The binder in this study covered a patch of strands and loops on a PD(D/E)XK endonuclease domain-containing protein. Hydrophobic side chains lie exposed on the strands, while the neighbouring loops and a helix add polar and charged groups. All structures and outcomes described here were predicted by computer, and none was tested in the lab.

The target sequence: MKLEPQVTGNIGMYYACYMLSRMGWNVMPTARNARGIDIIAYNKTGTEFIGVQVKTLTKRNPVPLGTSLEKVMGDYWLIINNVSAEPVSFVLVPEEVKSLAHRGEKDGRVSFWLQPSAYDTPDFKEAWHRIGFGHGAS

The starting design, a 65-residue minibinder: MSEEEEKYLEYLENRAERMKELIKIVKEAHKNGEFPADPKVIKSTIKRYERKVERLERYVNERRQ

Backbone model:
Amino acid sequence: MKLEPQVTGNIGMYYACYMLSRMGWNVMPTARNARGIDIIAYNKTGTEFIGVQVKTLTKRNPVPLGTSLEKVMGDYWLIINNVSAEPVSFVLVPEEVKSLAHRGEKDGRVSFWLQPSAYDTPDFKEAWHRIGFGHGAS
Amino acid sequence: MSEEEEKYLEYLENRAERMKELIKIVKEAHKNGEFPADPKVIKSTIKRYERKVERLERYVNERRQ
Repeated sequence: MKLEPQVTGNIGMYYACYMLSRMGWNVMPTARNARGIDIIAYNKTGTEFIGVQVKTLTKRNPVPLGTSLEKVMGDYWLIINNVSAEPVSFVLVPEEVKSLAHRGEKDGRVSFWLQPSAYDTPDFKEAWHRIGFGHGAS
Repeated sequence: MSEEEEKYLEYLENRAERMKELIKIVKEAHKNGEFPADPKVIKSTIKRYERKVERLERYVNERRQ
């Protein structure tokens, strides 16, 4: 069964919220907004906020980053593929997304992509520890 | 100034811009009463984040003069 893109995105969003909540974060989805932050997570005491951007894919596909890297926002980037089966997560930070981005050009138009070979690595795969837990004291 | 130092300053500028976007979203949610946490703590956390942005921007400006 092929899922519509919006439904695919919702699966990734809910999965990210589930995983972050299990790690003790209070999560506040912002839906998709122009600022590139999909989830605000805050610790138990409210003394720390983090912004999380979520990219959801049905398969092991490149992540489109648009025509410039200025929209790479947040504190953490979650790439979640295989979302209609057993989701696989990759945890990056904005600097890694920008530095690993592949610049393509077709007919004078520039586009940026994060290729699977760049994000699907042991350093990022299921690397939830990079985000840490949200139930510590301030 | 070296190329390595300029890249580091650019990184700090980008980090400051990312923090400002997060702060905007958090302030809007706080204004609308959308956080279940203690509003005094949330307000204090916002101010601390704002001061961190201010320090980052000041450092970058000073290094580029």

The binder had two helices joined by a loop. Its first helix ran from target E95 past M73, I37 and I40 to M28. Its loop covered target Y42, and its second helix followed target G46 to F49. Each variant was made from the current lead, the best design up to that point, and compared with it.

The first mutation, A29E in helix 1, ranked far lower than the starting design. The alanine had rested against target M28, and with glutamate the binder could not be placed reliably. A longer, charged side chain probably fitted poorly against this hydrophobic spot.

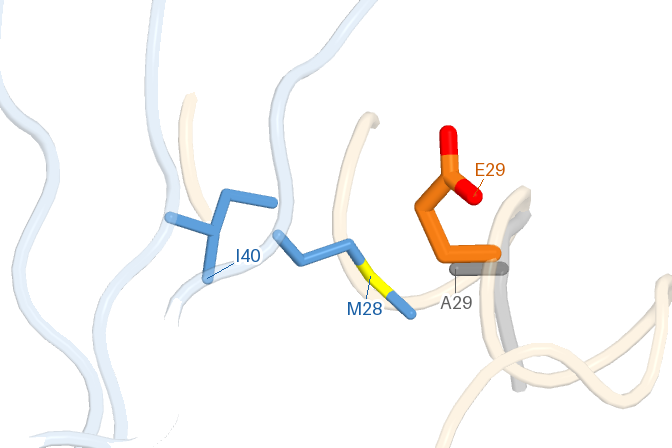
A29E near target M28 and I40, with the old side chain in gray, the new one in orange and target residues in blue. These views use one predicted model apiece and draw its polar contacts as dashes; some don't hold up in repeat predictions, and the text doesn't count them.

F35L, in the binder's loop, left the ranking about the same and was not kept. Phenylalanine had touched target M28, Y42 and F49. Leucine held on to Y42 and F49, while binder V41 lost its contact with target G46. A smaller hydrophobic side chain seemed adequate here.

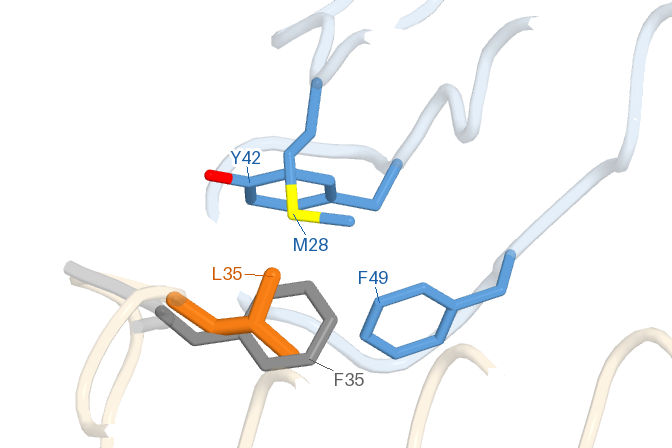
F35L beside target M28, Y42 and F49.

A variant combining E21R, F35S and V41L was predicted to bind far worse, and it gave no trustworthy complex. Binder E21 had formed a salt bridge with target R35, which arginine might repel. Serine removed the ring that had covered target M28, Y42 and F49, and leucine added bulk beside target G46. Any of these could have contributed.

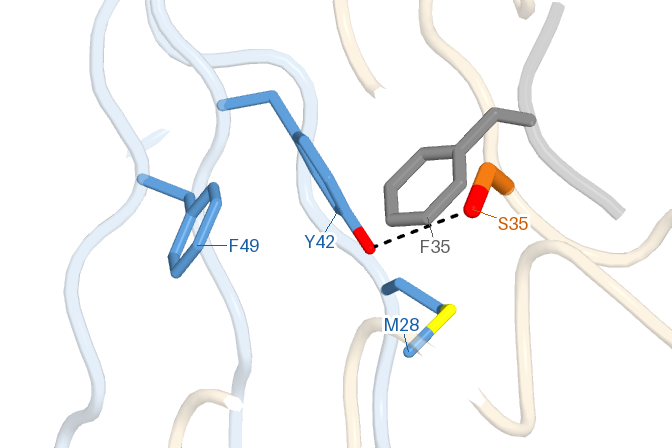
F35S with target M28, Y42 and F49.

With T45Y in helix 2, the design ranked much lower. The threonine had hydrogen bonded to the backbone of target G46 and nestled against T47 and F49. No dependable arrangement emerged with tyrosine, whose ring was probably too large for so close an approach.

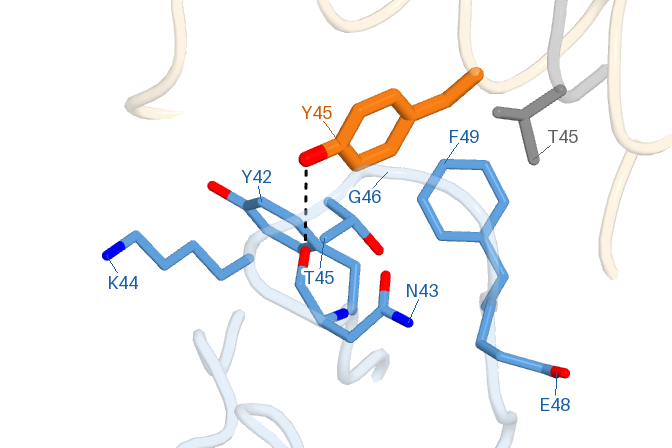
Binder T45Y alongside target Y42, G46, F49 and nearby residues.

The helix 1 pair E21Q and I25Q was predicted to bind worse. Binder Q21 traded the salt bridge with target R35 for a hydrogen bond to its backbone. Binder Q25 bonded to the backbone of target I37 but lost isoleucine's contact with I40. The new hydrogen bonds apparently did not repay the combined loss of charge pairing and hydrophobic cover.

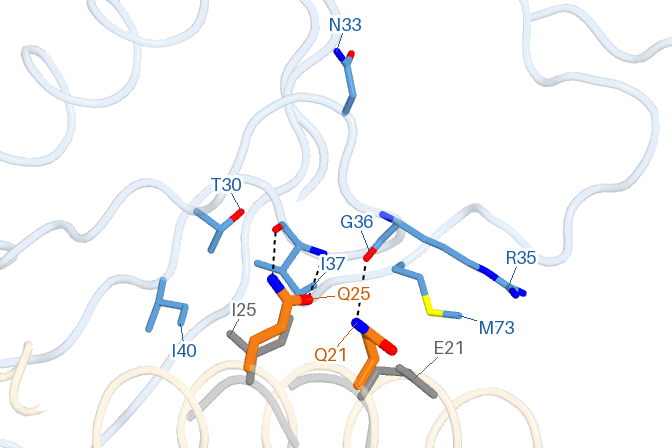
I25Q and E21Q near target R35, I37, I40 and M73.

Y11V, E21R and V26K together ranked far lower, leaving the binder's position uncertain. The mutations removed the tyrosine that lay against target E95, put a positive charge by target R35, and set lysine where valine had met target I40 and F49. Burying a charge is usually costly, though this variant did not separate the causes.

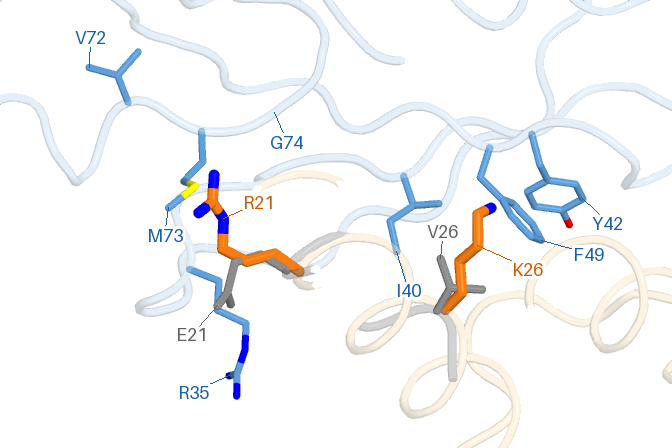
V26K and E21R overlaid on the earlier pose, near target R35, I40, F49 and M73.

V26I with I42V was predicted to bind better, and this variant became the current lead. Both binder positions, one on each helix, still touched target F49, but position 26 lost target I40 and position 42 lost target G46. Binder L22 also drew away from target F49, and binder V41 from target G46. These losses do not explain the gain, although the fit around F49 may have improved.

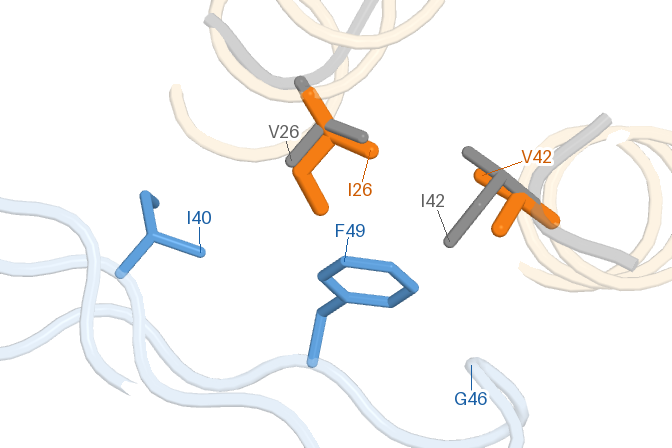
I42V and V26I around target I40, G46 and F49.

Adding P36L and K52E sent the design far down the ranking, with no reliable placement. The binder's loop proline had leaned on target Y42, while K52 in helix 2 had no lasting target contact. A change in loop shape or in the helix's charge could have been responsible.

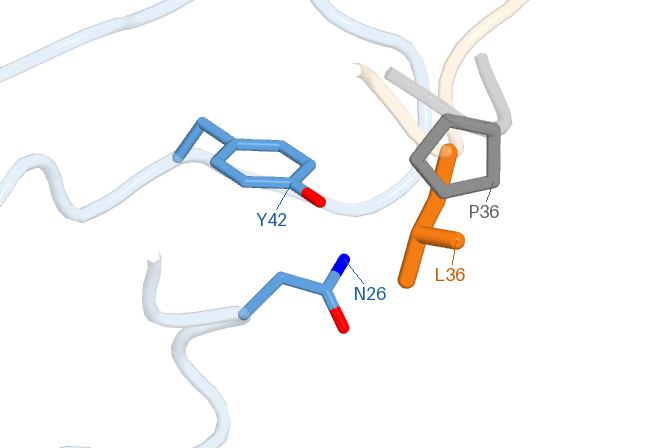
P36L superimposed on the earlier pose, beside target N26 and Y42.

The variant carrying L22R and V41L was predicted to bind much worse. Binder L22 had sat against target I37 and I50, whereas V41 only grazed the target loop around G46. Arginine among isoleucines seemed the likelier problem, but the modelled complex was too uncertain to tell, and V41L was never tried alone.

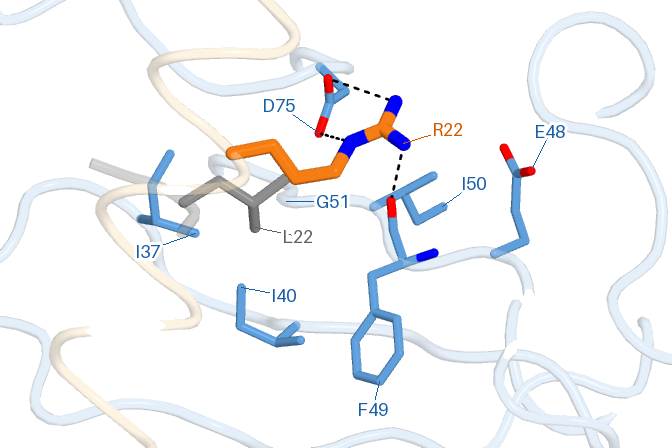
L22R among target I37, I40, F49 and I50.

K24R, in helix 1, ranked lower. The lysine had been close to the like charge of target R35, and arginine kept that charge while only brushing the same residue. The contacts offered no clear reason for the drop.

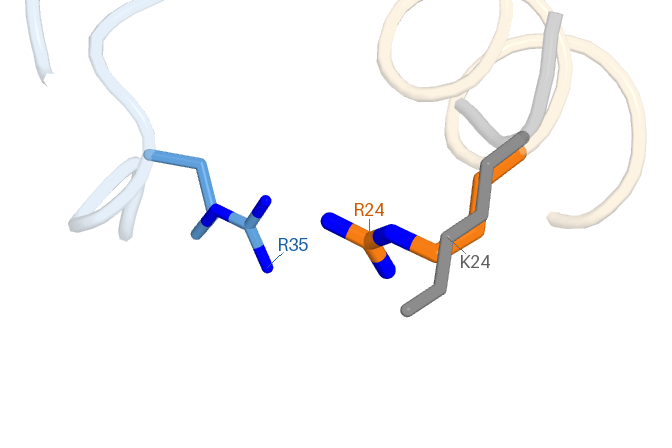
K24R next to target R35.

The reversion I26V was predicted to bind worse. Valine regained target I40 and still touched F49, so reaching more residues did not make a better design. Because binder V42 stayed in place, this variant showed that isoleucine at 26 was favored in its own right, perhaps for filling the space beside target F49 more fully.

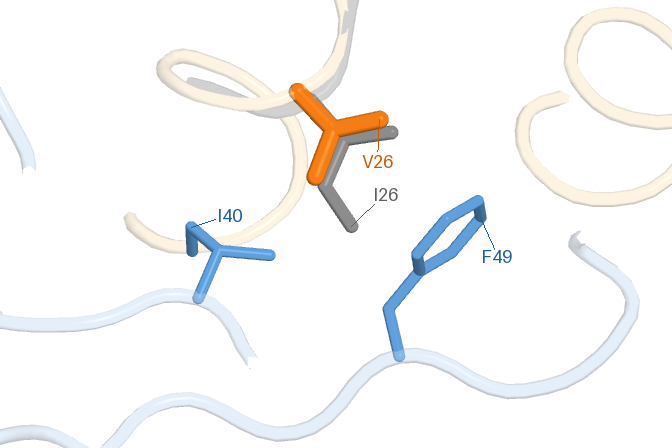
I26V with target I40 and F49.

Combining K24W, T45S and R48N gave a far lower ranking. Binder W24 merely skimmed target R35. Serine kept the hydrogen bond to target G46 but, lacking threonine's methyl group, lost F49, and asparagine dropped arginine's bond to the backbone of target T47. A looser hold by helix 2 was a plausible cause.

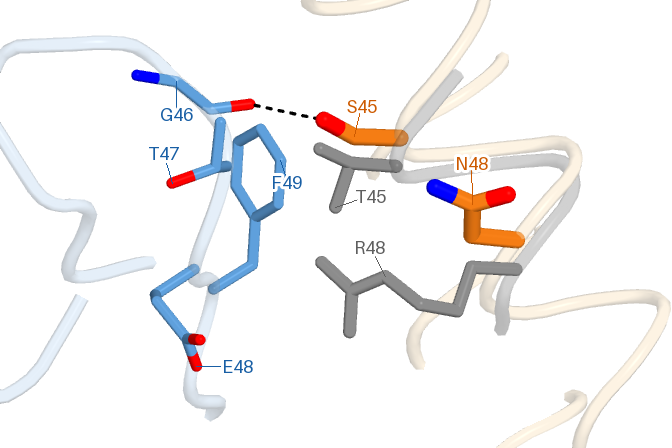
Binder T45S and R48N facing target G46, T47, E48 and F49.

Combining R18Y, P36M and Y49G gave a higher ranking, and all three passed into the current lead. Binder R18 had formed a salt bridge with target E95 but also sat near the positive K98. Tyrosine instead lay against target I37, M73, G74 and D75, hydrogen bonding to D75 and the backbone of G51. A ring with a polar tip seemed well suited to this mixed site. Nearby, binder R15 gained a salt bridge with target D75 and a bond to the G74 backbone, while binder L22 shifted from target I50 to I40.

In the loop, the contact of binder position 36 with target Y42 became a backbone hydrogen bond. Binder G49 lost the contacts that tyrosine had made with target F49. The new network around position 18 was a tempting explanation, but the gain belonged to the three mutations as a set.

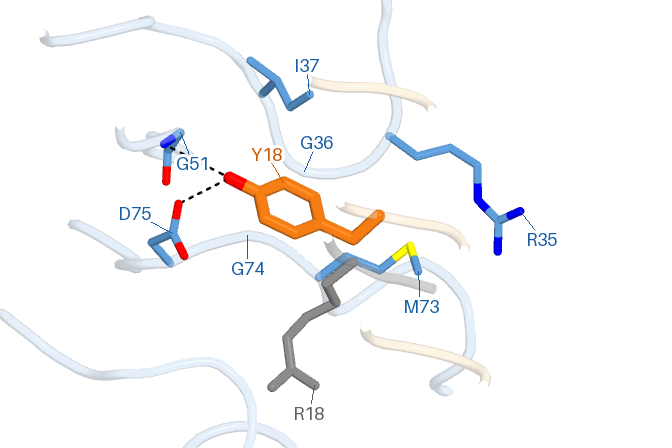
R18Y amid target I37, G51, M73, G74 and D75.

Y18F, I25F and V41L were together predicted to bind far worse, and no convincing complex formed in the model. Phenylalanine at binder position 18 lacked tyrosine's hydrogen-bonding hydroxyl, while the other mutations added bulk near target I40 and G46. Lost bonds, crowding or both could have been at work.

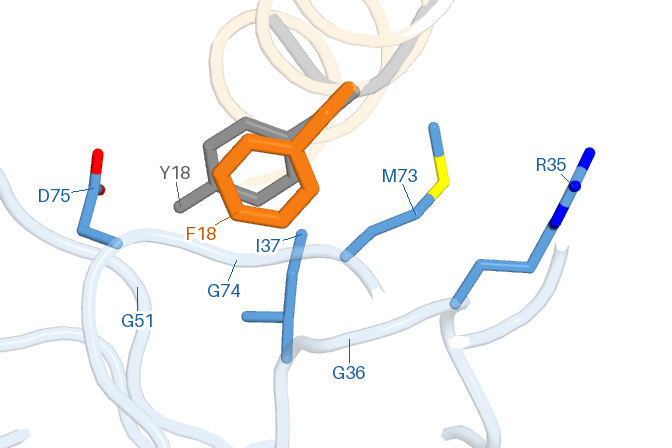
Y18F laid over the earlier pose, with target I37, G51, M73 and D75.

A variant with Y11A, Y18R and I25V ranked far lower, and its placement was unresolved. It shortened the side chains that had met target E95 and I40 and removed the ring beside target D75. Arginine at 18 had worked in earlier leads, so the size of the drop probably reflected the combination.

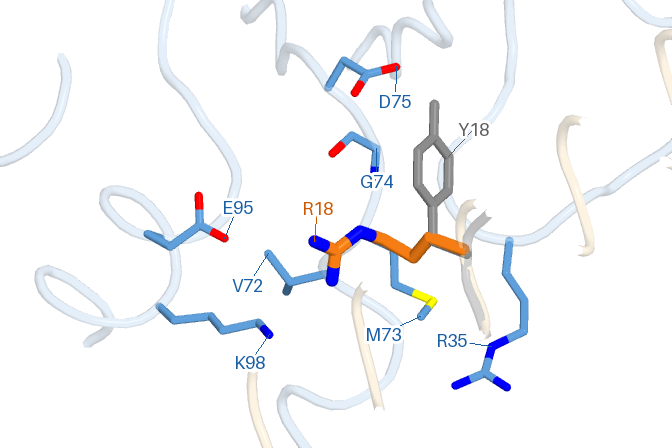
Y18R mapped onto the earlier pose, near target M73, D75, E95 and K98.

The single mutation A29T was predicted to bind much worse. The binder adopted a different pose, with threonine touching target T30 where alanine had touched M28. Taken with A29E, this suggested that the site had little tolerance for a larger or more polar side chain.

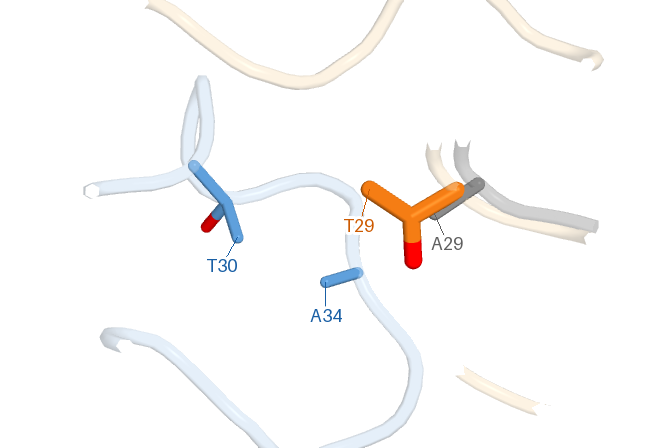
A29T near target T30 and A34, with the old binder overlaid on the new pose.

G49Y, which restored the original residue in helix 2, ranked higher and became the current lead. Glycine had made no persistent contact, whereas tyrosine lay against target F49 and hydrogen bonded to its backbone. It probably steadied the helix too, since glycine favors helices poorly. The earlier triple mutation had therefore likely succeeded in spite of Y49G.

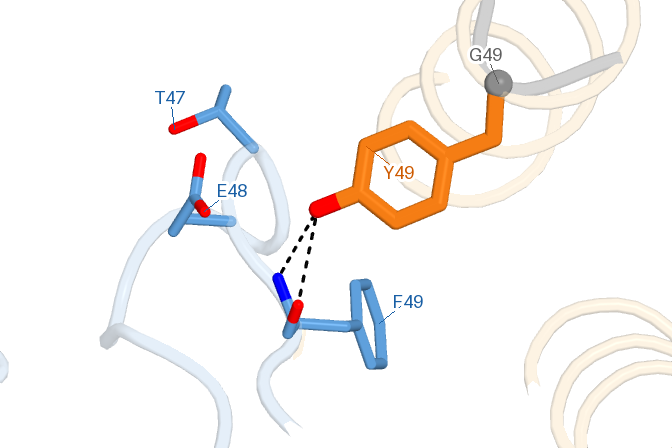
Binder G49Y beside target T47, E48 and F49.

With E17V, Y18R and I26V, the design was predicted to bind worse. Valine at 17 gave up a salt bridge with target R35 and scarcely reached M73. Arginine at 18 returned to target E95 and K98, leaving G51 and D75, and binder R15 lost its bonds to target G74 and D75. Binder V26 regained target I40, and binder L22 regained target F49 and I50, evidently without making up the difference. Only I26V had been tested alone, so the cost of the other two remained uncertain.

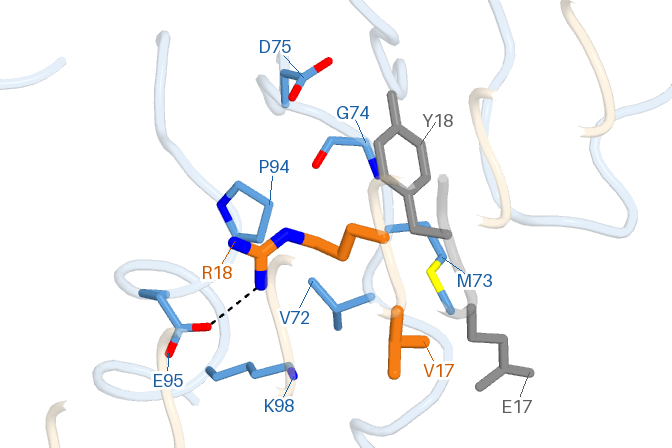
Y18R and E17V with target M73, G74, D75, E95 and K98.

The best design overall was the lead produced by G49Y, which differed from the start by R18Y, V26I, P36M and I42V. It ranked far higher than the starting design, and its interface was predicted with confidence.

Its sequence: MSEEEEKYLEYLENRAEYMKELIKIIKEAHKNGEFMADPKVVKSTIKRYERKVERLERYVNERRQ

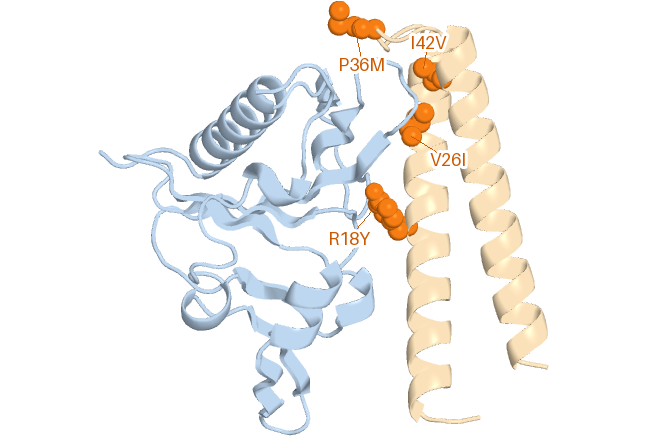
The whole final complex, with the target in pale blue, the binder in pale orange and side chains that differ from the start as orange spheres.

For this target, the predictions favor a closely fitted hydrophobic centre. Binder L22 and I25 covered target I37 and I40, while binder I26, F35, V42 and Y49 gathered around target F49. Single mutations supported isoleucine over valine at binder position 26, tyrosine over glycine at 49, a small alanine at 29 against target M28, and a compact threonine at 45 by target G46. Binder position 35 accepted either phenylalanine or leucine.

Around that centre, the predictions favor polar groups that meet the target's backbone and charges, though this evidence came from combined mutations. Binder Y18 reached target G51 and D75, binder R15 paired with target D75, binder E17 paired with target R35, and binder R48 bonded to the backbone of target T47. The changes to avoid are larger side chains at binder positions 29 and 45, arginine at 24 and, less certainly, a positive charge at 21, leucine at 41, or charged and polar residues at 22, 25 and 26.